Scientist: The target is a WGR domain-containing protein from Aliarcobacter lanthieri, possibly just one domain of it.

Its sequence is: MTVVLKKSVNKNERYYNISILANLFGDYIVERIFGNTRYSSPTGHLKSIFTNKKEAYSYLEKILSSKIKKGYKIFSSSIDTNYEHKRNI

The starting binder is this nanobody: QVQLQESGGGLVQAGGSLRLSCAASRSDLRIILTNWYRQPPGMQRELVATILRSGVTNYADSVKGRFTISRDRARNTVYLQMNSLKPEDTGVYYCNAIAVDDDEDGPREYWGQGTQVTVSS

Modelled complex:
Amino acid sequence: MTVVLKKSVNKNERYYNISILANLFGDYIVERIFGNTRYSSPTGHLKSIFTNKKEAYSYLEKILSSKIKKGYKIFSSSIDTNYEHKRNI
Amino acid sequence: QVQLQESGGGLVQAGGSLRLSCAASRSDLRIILTNWYRQPPGMQRELVATILRSGVTNYADSVKGRFTISRDRARNTVYLQMNSLKPEDTGVYYCNAIAVDDDEDGPREYWGQGTQVTVSS
Repeated sequence: MTVVLKKSVNKNERYYNISILANLFGDYIVERIFGNTRYSSPTGHLKSIFTNKKEAYSYLEKILSSKIKKGYKIFSSSIDTNYEHKRNI
Repeated sequence: QVQLQESGGGLVQAGGSLRLSCAASRSDLRIILTNWYRQPPGMQRELVATILRSGVTNYADSVKGRFTISRDRARNTVYLQMNSLKPEDTGVYYCNAIAVDDDEDGPREYWGQGTQVTVSS
């Protein structure tokens, strides 16, 4: 599952990508990648690991709510076929 | 299997109002977010509005201040109230949800069949 958020401030656009993946051990990884679309590299890349599915999704929902309250807008939401495409590019 | 059923579309004059409904067939799912998309004639589908499980809402700039997304948890239904409609709002409106089931490893994405909205001048 991936949600892409964007926020425009004057001539600058910021992105905030939040995703959740299950690993081979049954853990849930919430990944956050954010920055300014002007630059090729992100400003930050954070991972949070959960052993409880409900906690992981609750954390994702909390972050989404917080970012929208800070003026981000949802640009897209999807389930994670995009992760495999990114890896293959 | 979850089914999303849209209703409330139709023909309306510019400046008029419509209320779209999106009813989910299951109440036991953890719906993370619900979207309304629209597809104008000959164009790609575009995101119109989102409501999170928390109740926080998000809108496309083109509809902000005119459209309101809301949820009735008891009826398992999400609404899109569309006011001050313009000819540019014409299109097929789709309900979309991303949900988690306790018995499933990953999230699932669900789509409704769409409801036609036509705004005449």

Where does it sit?

Colleague: Against the target's helical surface from Lys53 to Lys69, and the neighbouring strands carrying Met1 and Lys73 to Ser78. Numbering runs sequentially along each chain, with no antibody scheme. All structures and effects on binding here are computed predictions, not measurements.

Scientist: The first design changes the binder's CDR3 with p.Ile98Pro, p.Glu104Asp and p.Asp105Gln. Ile98 rests on target Met1, Ser77 and Ser78, Glu104's backbone hydrogen-bonds to target Lys53, and Asp105 only grazes the target. What happens?

Colleague: It ranks far worse than the start. Asp104 keeps the backbone bond and Gln105 adds one to target Tyr28, but Pro98 retains only target Met1. Losing the serine contacts may contribute, though the changes aren't separated.

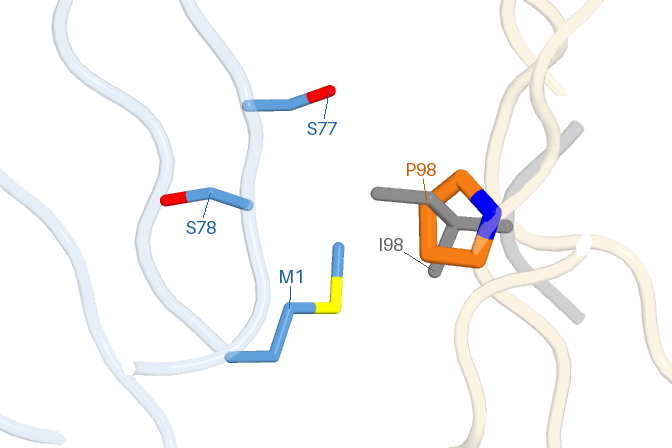
The change p.Ile98Pro beside target Met1, Ser77 and Ser78, with the old side chain gray, the new one orange and target residues blue. These views use one predicted model apiece and draw its polar contacts as dashes; only those that persist from model to model count as bonds in the text.

Scientist: What about p.Thr50Leu, p.Asp105Tyr and p.Pro107Asn? In CDR2, Thr50 touches target Ile74; in CDR3, Asp105 brushes target Tyr28 and Lys53, and Pro107 meets target Met1 and Ile79.

Colleague: Together they are predicted to impair binding severely. No reliable pose emerges, so the cause is unclear.

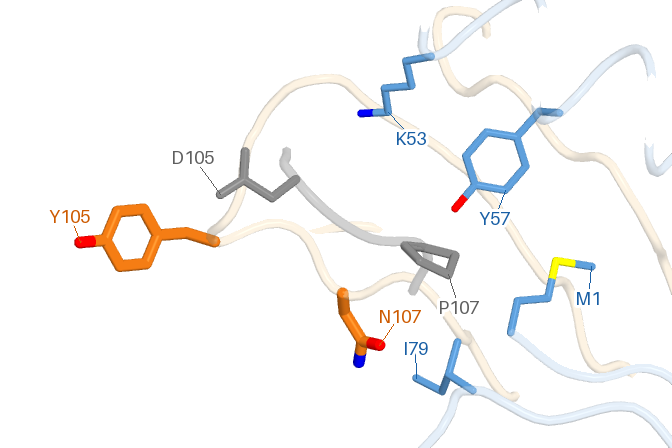
The changes p.Pro107Asn and p.Asp105Tyr, overlaid on the earlier pose near target Met1, Lys53, Tyr57 and Ile79.

Scientist: And p.Thr50Arg alone, at that contact with target Ile74?

Colleague: Predicted affinity is much lower, and the binder's placement is uncertain. A long, charged side chain probably fits poorly against that hydrophobic residue.

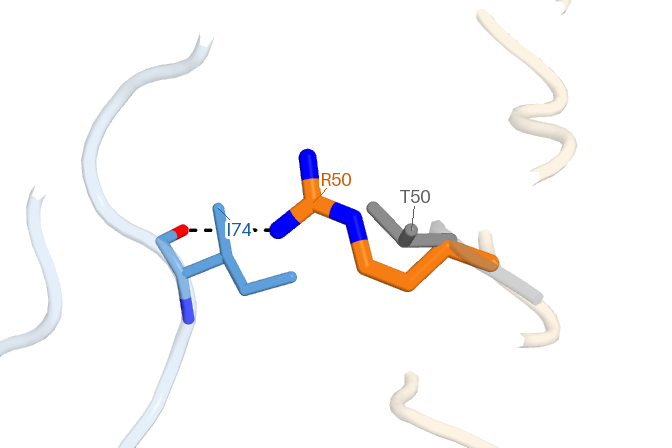
The change p.Thr50Arg beside target Ile74.

Scientist: The binder's Leu52, also in CDR2, nestles against target Leu64, Ser65 and Ile68. What does p.Leu52Gln do?

Colleague: It is predicted to destabilize the complex greatly, leaving no dependable pose. A polar amide likely makes a poor substitute for leucine on this largely hydrophobic patch.

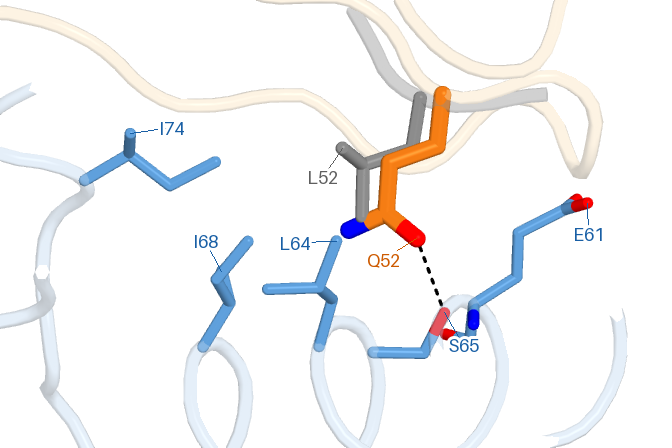
The change p.Leu52Gln near target Leu64, Ser65 and Ile68.

Scientist: How about p.Glu104Tyr, where the binder's backbone bonds to target Lys53?

Colleague: That ranks worse. The bond survives, but the binder's Leu33 loses target Ser77, and its Ile98 trades target Ser78 for Ile79. Removing an acid near a lysine may also cost some attraction.

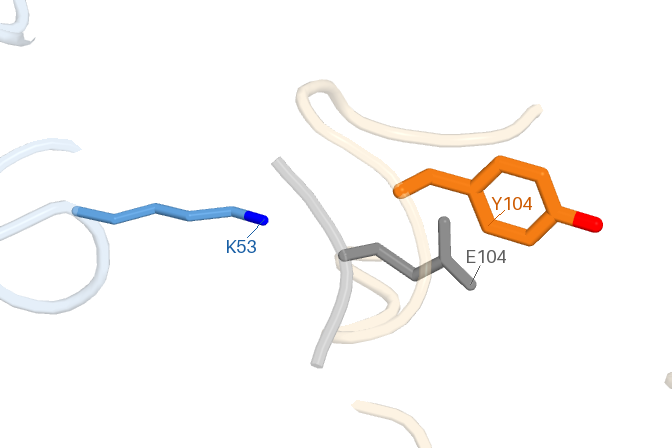
The change p.Glu104Tyr beside target Lys53.

Scientist: Next is p.Pro107Ala, replacing the ring that lies against target Met1 and Ile79.

Colleague: Predicted affinity is about the same, so the start remains the best design so far. Ala107 keeps target Met1 and swaps Ile79 for packing and a backbone hydrogen bond with Tyr57, perhaps an even exchange.

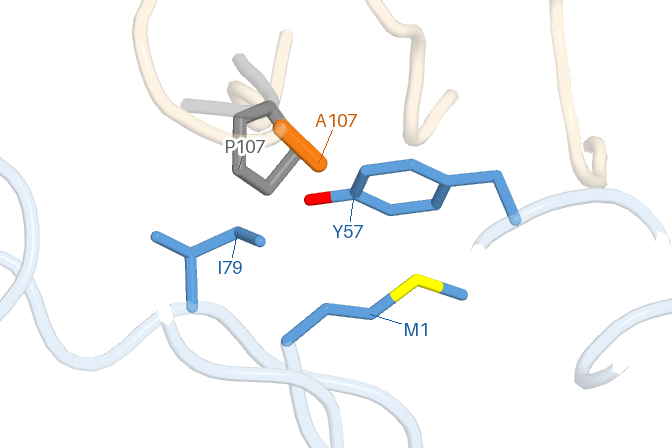
The change p.Pro107Ala near target Met1, Tyr57 and Ile79.

Scientist: What of p.Asp105Pro, where the aspartate hardly reaches target Tyr28 and Lys53?

Colleague: It is predicted to improve binding and becomes the best design so far. The contacts don't explain why: Pro105 is just as peripheral, and the binder's Pro107 loses target Met1. Proline may stiffen CDR3 in a useful shape.

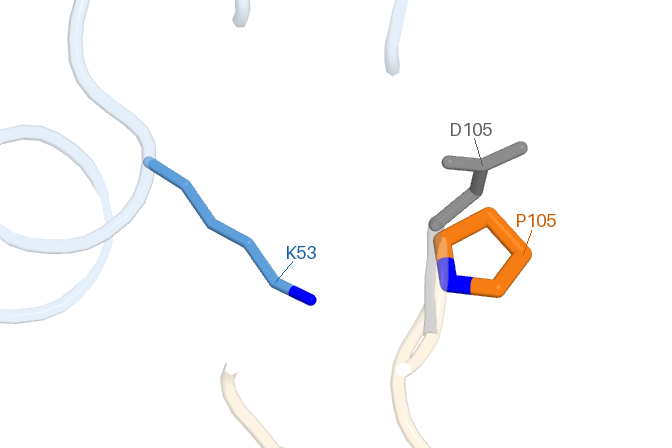
The change p.Asp105Pro near target Lys53.

Scientist: On that background come p.Thr50Ser, p.Leu52Val and p.Pro107Arg. The old residues touch target Ile74, the Leu64–Ile68 patch and Ile79, respectively.

Colleague: This design ranks far worse. Ser50 scarcely reaches target Ile74, Val52 contacts target Glu61 and Leu64 but loses Ser65 and Ile68, and Arg107 approaches target Lys86. Thinner packing and charge repulsion could both contribute.

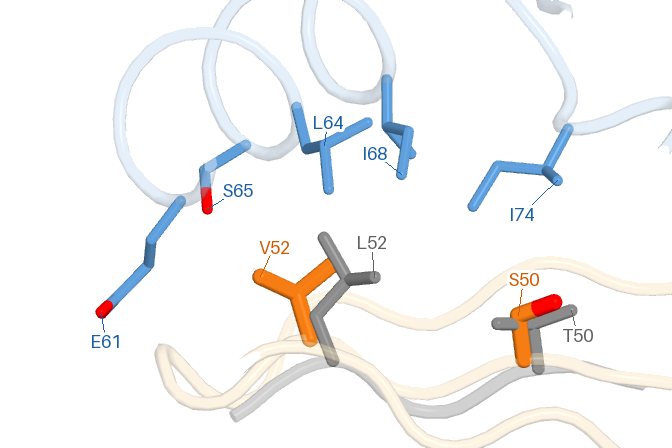
The changes p.Leu52Val and p.Thr50Ser near target Leu64, Ile68 and Ile74.

Scientist: In CDR1, Arg30 forms a salt bridge with target Glu61 and a hydrogen bond to Ser58, but sits near the target's positive Lys54. How does p.Arg30Ser fare?

Colleague: Predicted affinity is much lower. Ser30 makes neither bond, and a new salt bridge from binder Asp102 to target Lys54 doesn't compensate. Arginine's bonds apparently outweigh the nearby repulsion.

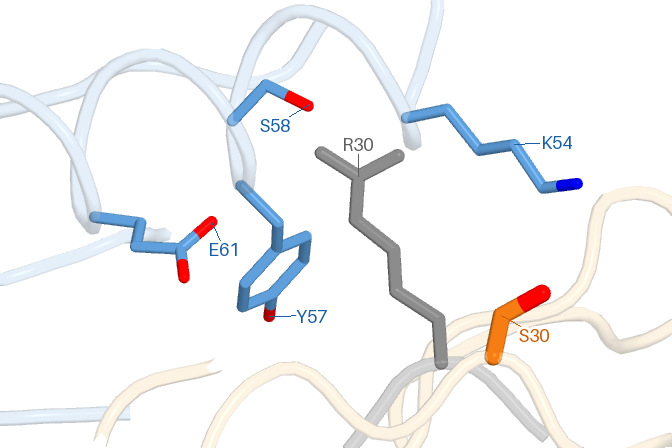
The change p.Arg30Ser near target Lys54, Ser58 and Glu61.

Scientist: And p.Ile98Tyr, at the contact with target Met1, Ser77 and Ser78?

Colleague: It ranks about level and isn't kept. Tyr98 adds packing on target Ile79 and hydrogen bonds to both serines, while binder Ile32 loses target Glu61 and binder Leu33 loses target Ser77. A ring seems to fit, without net gain here.

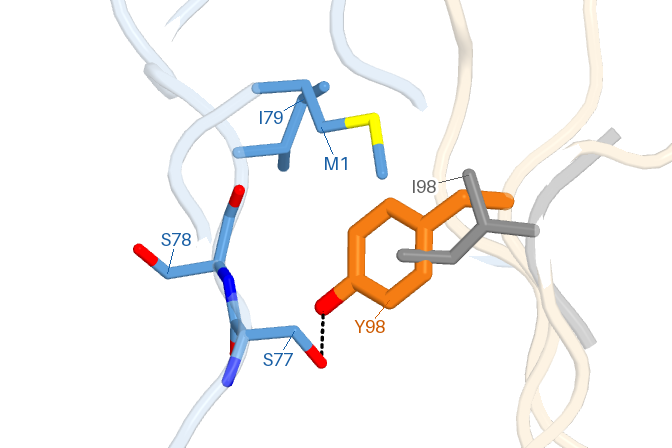
The change p.Ile98Tyr beside target Met1, Ser77, Ser78 and Ile79.

Scientist: The binder's Asn58, in CDR2, touches target Ile68, Lys73 and Ile74, and hydrogen-bonds to Ile74's backbone. What about p.Asn58Gln?

Colleague: Predicted binding is essentially unchanged, and asparagine stays. Gln58 loses target Ile68 but preserves the hydrogen bond, which suggests either amide can serve.

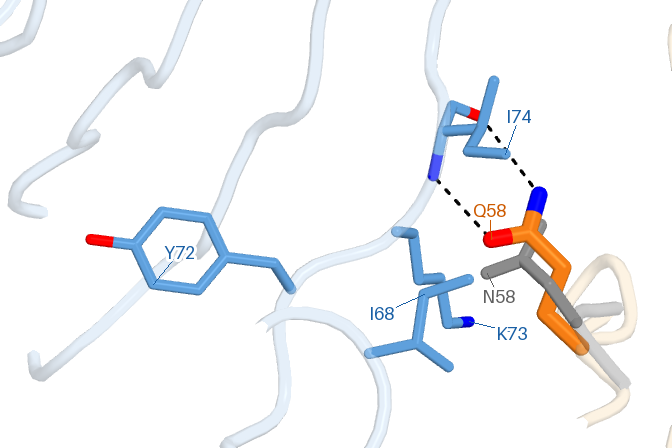
The change p.Asn58Gln near target Ile68, Lys73 and Ile74.

Scientist: Now take p.Arg30Val, p.Leu33Ile and p.Leu52Val. Arg30 bonds to target Ser58 and Glu61, Leu33 in CDR1 touches target Ser77, and Leu52 covers the hydrophobic patch.

Colleague: The combination is predicted to destabilize the complex severely, and no trustworthy pose results. Valine cannot form arginine's salt bridge, though the other changes may share responsibility.

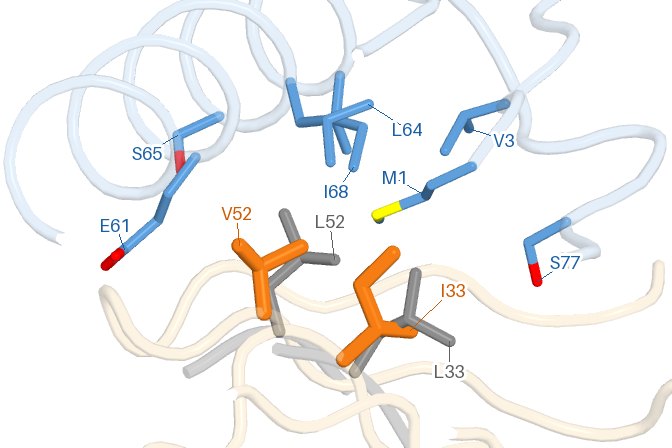
The changes p.Leu52Val and p.Leu33Ile near target Met1, Leu64, Ile68 and Ser77.

Scientist: What if p.Arg30Phe alone replaces that partner of target Ser58 and Glu61?

Colleague: It ranks far worse. Phe30 leans on target Lys54 but makes neither bond. As with serine, the missing polar contacts are the likely cause, and bulk doesn't replace them.

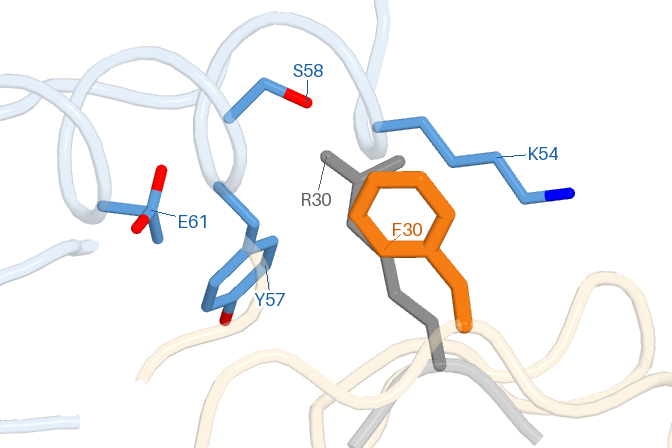
The change p.Arg30Phe near target Lys54, Ser58 and Glu61.

Scientist: Consider p.Leu33Phe, p.Asn35Asp and p.Ser54Phe. In CDR1, Leu33 touches target Ser77 and Asn35 hydrogen-bonds to it; in CDR2, Ser54 hydrogen-bonds to target Ser65.

Colleague: They are predicted to impair binding greatly. Phe33 reaches target Met1 and Leu64, but both hydrogen bonds vanish and binder Ile98 leaves target Ser77 and Ser78. The combined losses probably outweigh the new packing.

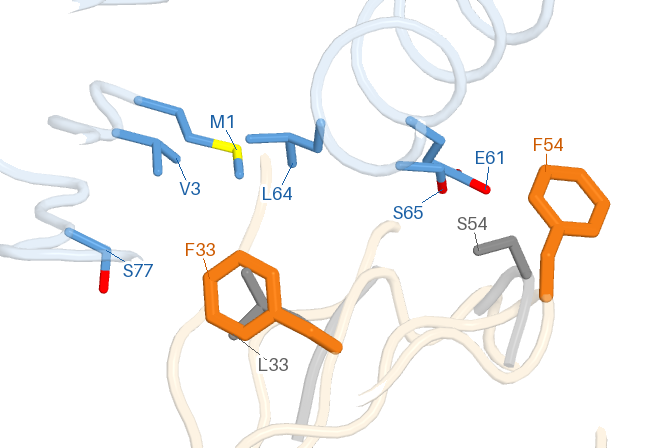
The changes p.Leu33Phe and p.Ser54Phe near target Met1, Glu61, Leu64 and Ser65.

Scientist: And p.Leu33Ile, p.Asn35Ser and p.Arg108Gly? Leu33 and Asn35 meet target Ser77, while Arg108 in CDR3 skims target Ile79.

Colleague: Predicted affinity is far lower. Ile33 and Gly108 make only glancing contact, and Ser35 has no stable partner. A looser hold around target Ser77 is plausible, but no single change can be blamed.

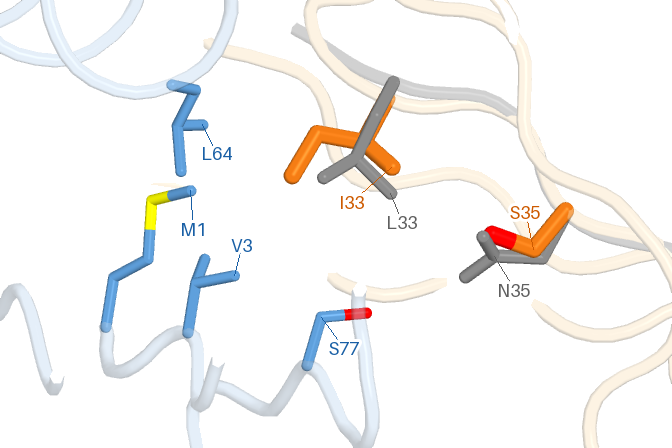
The changes p.Leu33Ile and p.Asn35Ser near target Met1, Val3, Leu64 and Ser77.

Scientist: Another design combines p.Arg30Phe, p.Asn35Glu and p.Glu109His. Arg30 bonds to target Ser58 and Glu61, Asn35 to target Ser77, and Glu109 in CDR3 rests on target Ile79.

Colleague: It ranks much worse. His109 keeps its contact, but Phe30 only packs against target Lys54 and Ser58, and Glu35 loses the hydrogen bond. Since p.Arg30Phe alone is so costly, it may account for much of this.

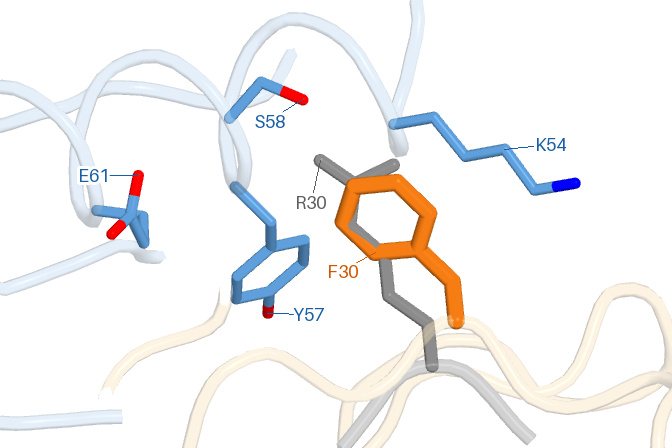
The change p.Arg30Phe beside target Lys54, Tyr57, Ser58 and Glu61.

Scientist: Ile32, in the binder's CDR1, sits against target Met1, Tyr57 and Glu61. What does p.Ile32Val do?

Colleague: It is predicted to stabilize the complex and joins Pro105 in the best design so far. Val32 touches the same residues, so the contacts offer no explanation. The smaller side chain may simply fit more comfortably.

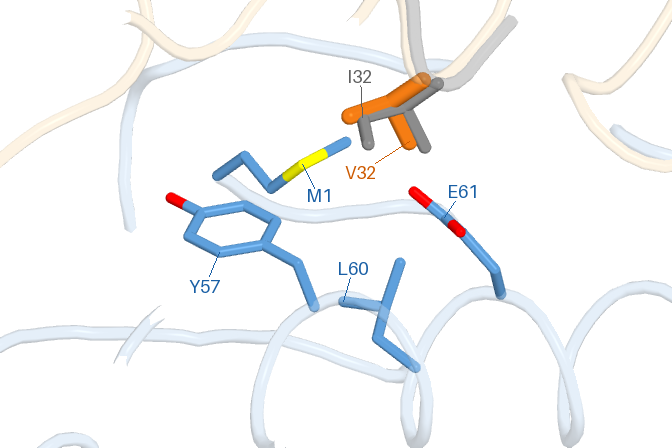
The change p.Ile32Val near target Met1, Tyr57, Leu60 and Glu61.

Scientist: Then come p.Ser54Asp, p.Ile98Phe and p.Gly106Leu. Ser54 hydrogen-bonds to target Ser65, Ile98 touches target Met1, Ser77 and Ser78, and Gly106 in CDR3 has no consistent contact.

Colleague: Predicted affinity is higher, and all three carry forward. Asp54 keeps the bond, Phe98 adds target Ile79, and Leu106 reaches target Ile20, Leu21 and Ala22, although binder Leu33 and Asn35 let go of target Ser77. Broader hydrophobic packing probably helps, but the credit can't be divided.

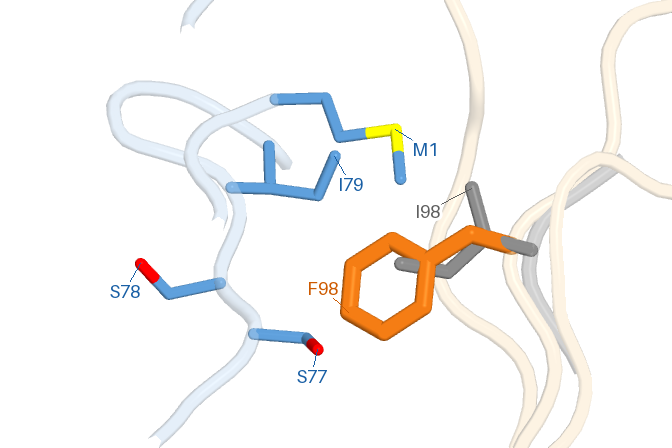
The change p.Ile98Phe beside target Met1, Ser77, Ser78 and Ile79.

Scientist: What about p.Leu52Phe, p.Asp103Leu and p.Pro107Phe? Leu52 lies on target Leu64, Ser65 and Ile68, Asp103 in CDR3 grazes target Lys53, and Pro107 now meets target Met1, Ile20 and Tyr57.

Colleague: That ranks far worse, with no convincing pose. The rings might crowd surfaces that are already packed, though that is only an inference.

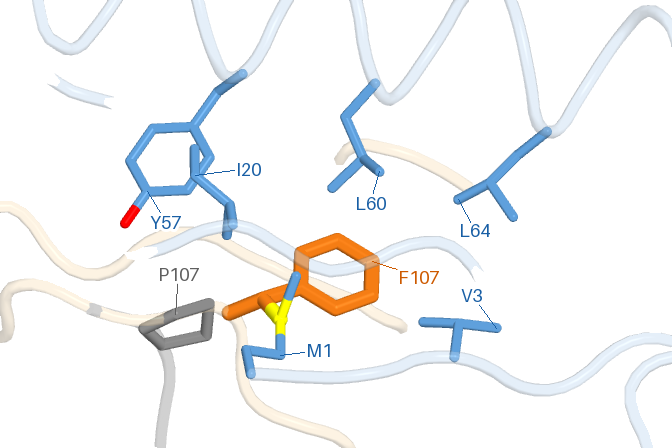
The change p.Pro107Phe near target Met1, Ile20 and Tyr57.

Scientist: Which design is best overall?

Colleague: The one carrying p.Ile32Val, p.Ser54Asp, p.Ile98Phe, p.Asp105Pro and p.Gly106Leu. It ranks far better than the start, and its interface is confidently predicted.

Its sequence is: QVQLQESGGGLVQAGGSLRLSCAASRSDLRIVLTNWYRQPPGMQRELVATILRDGVTNYADSVKGRFTISRDRARNTVYLQMNSLKPEDTGVYYCNAFAVDDDEPLPREYWGQGTQVTVSS

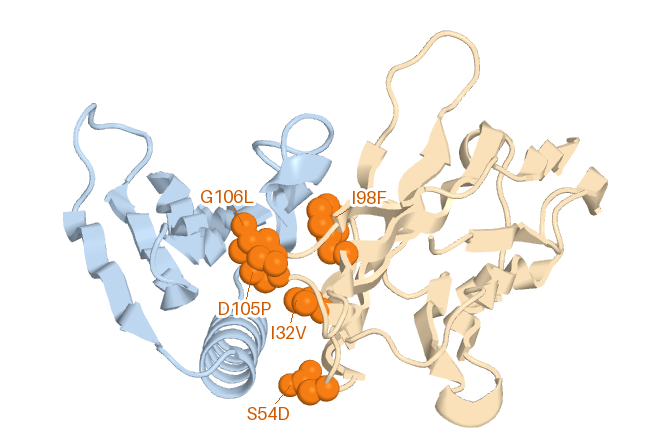
The whole final complex, with the target pale blue, the binder pale orange and side chains that differ from the start as orange spheres.

Scientist: So what does this target want from a binder?

Colleague: The predictions favor arginine at binder position 30 for target Ser58 and Glu61, leucine at 52 for target Leu64 and Ile68, and threonine at 50 beside target Ile74. Valine suits position 32, against target Met1 and Tyr57, and an amide at 58 bonds to target Ile74's backbone.

In CDR3, they favor proline at 105, with the loop's backbone holding target Lys53. Phenylalanine at 98 and leucine at 106 extend the packing to target Ile79 and Ile20 through Ala22, but are favored only as a set with aspartate at 54.

They argue against giving up the binder's Arg30, putting arginine at 50, glutamine at 52 or tyrosine at 104. Changes at binder positions 33 and 35 also warrant caution, though they appear only in combinations.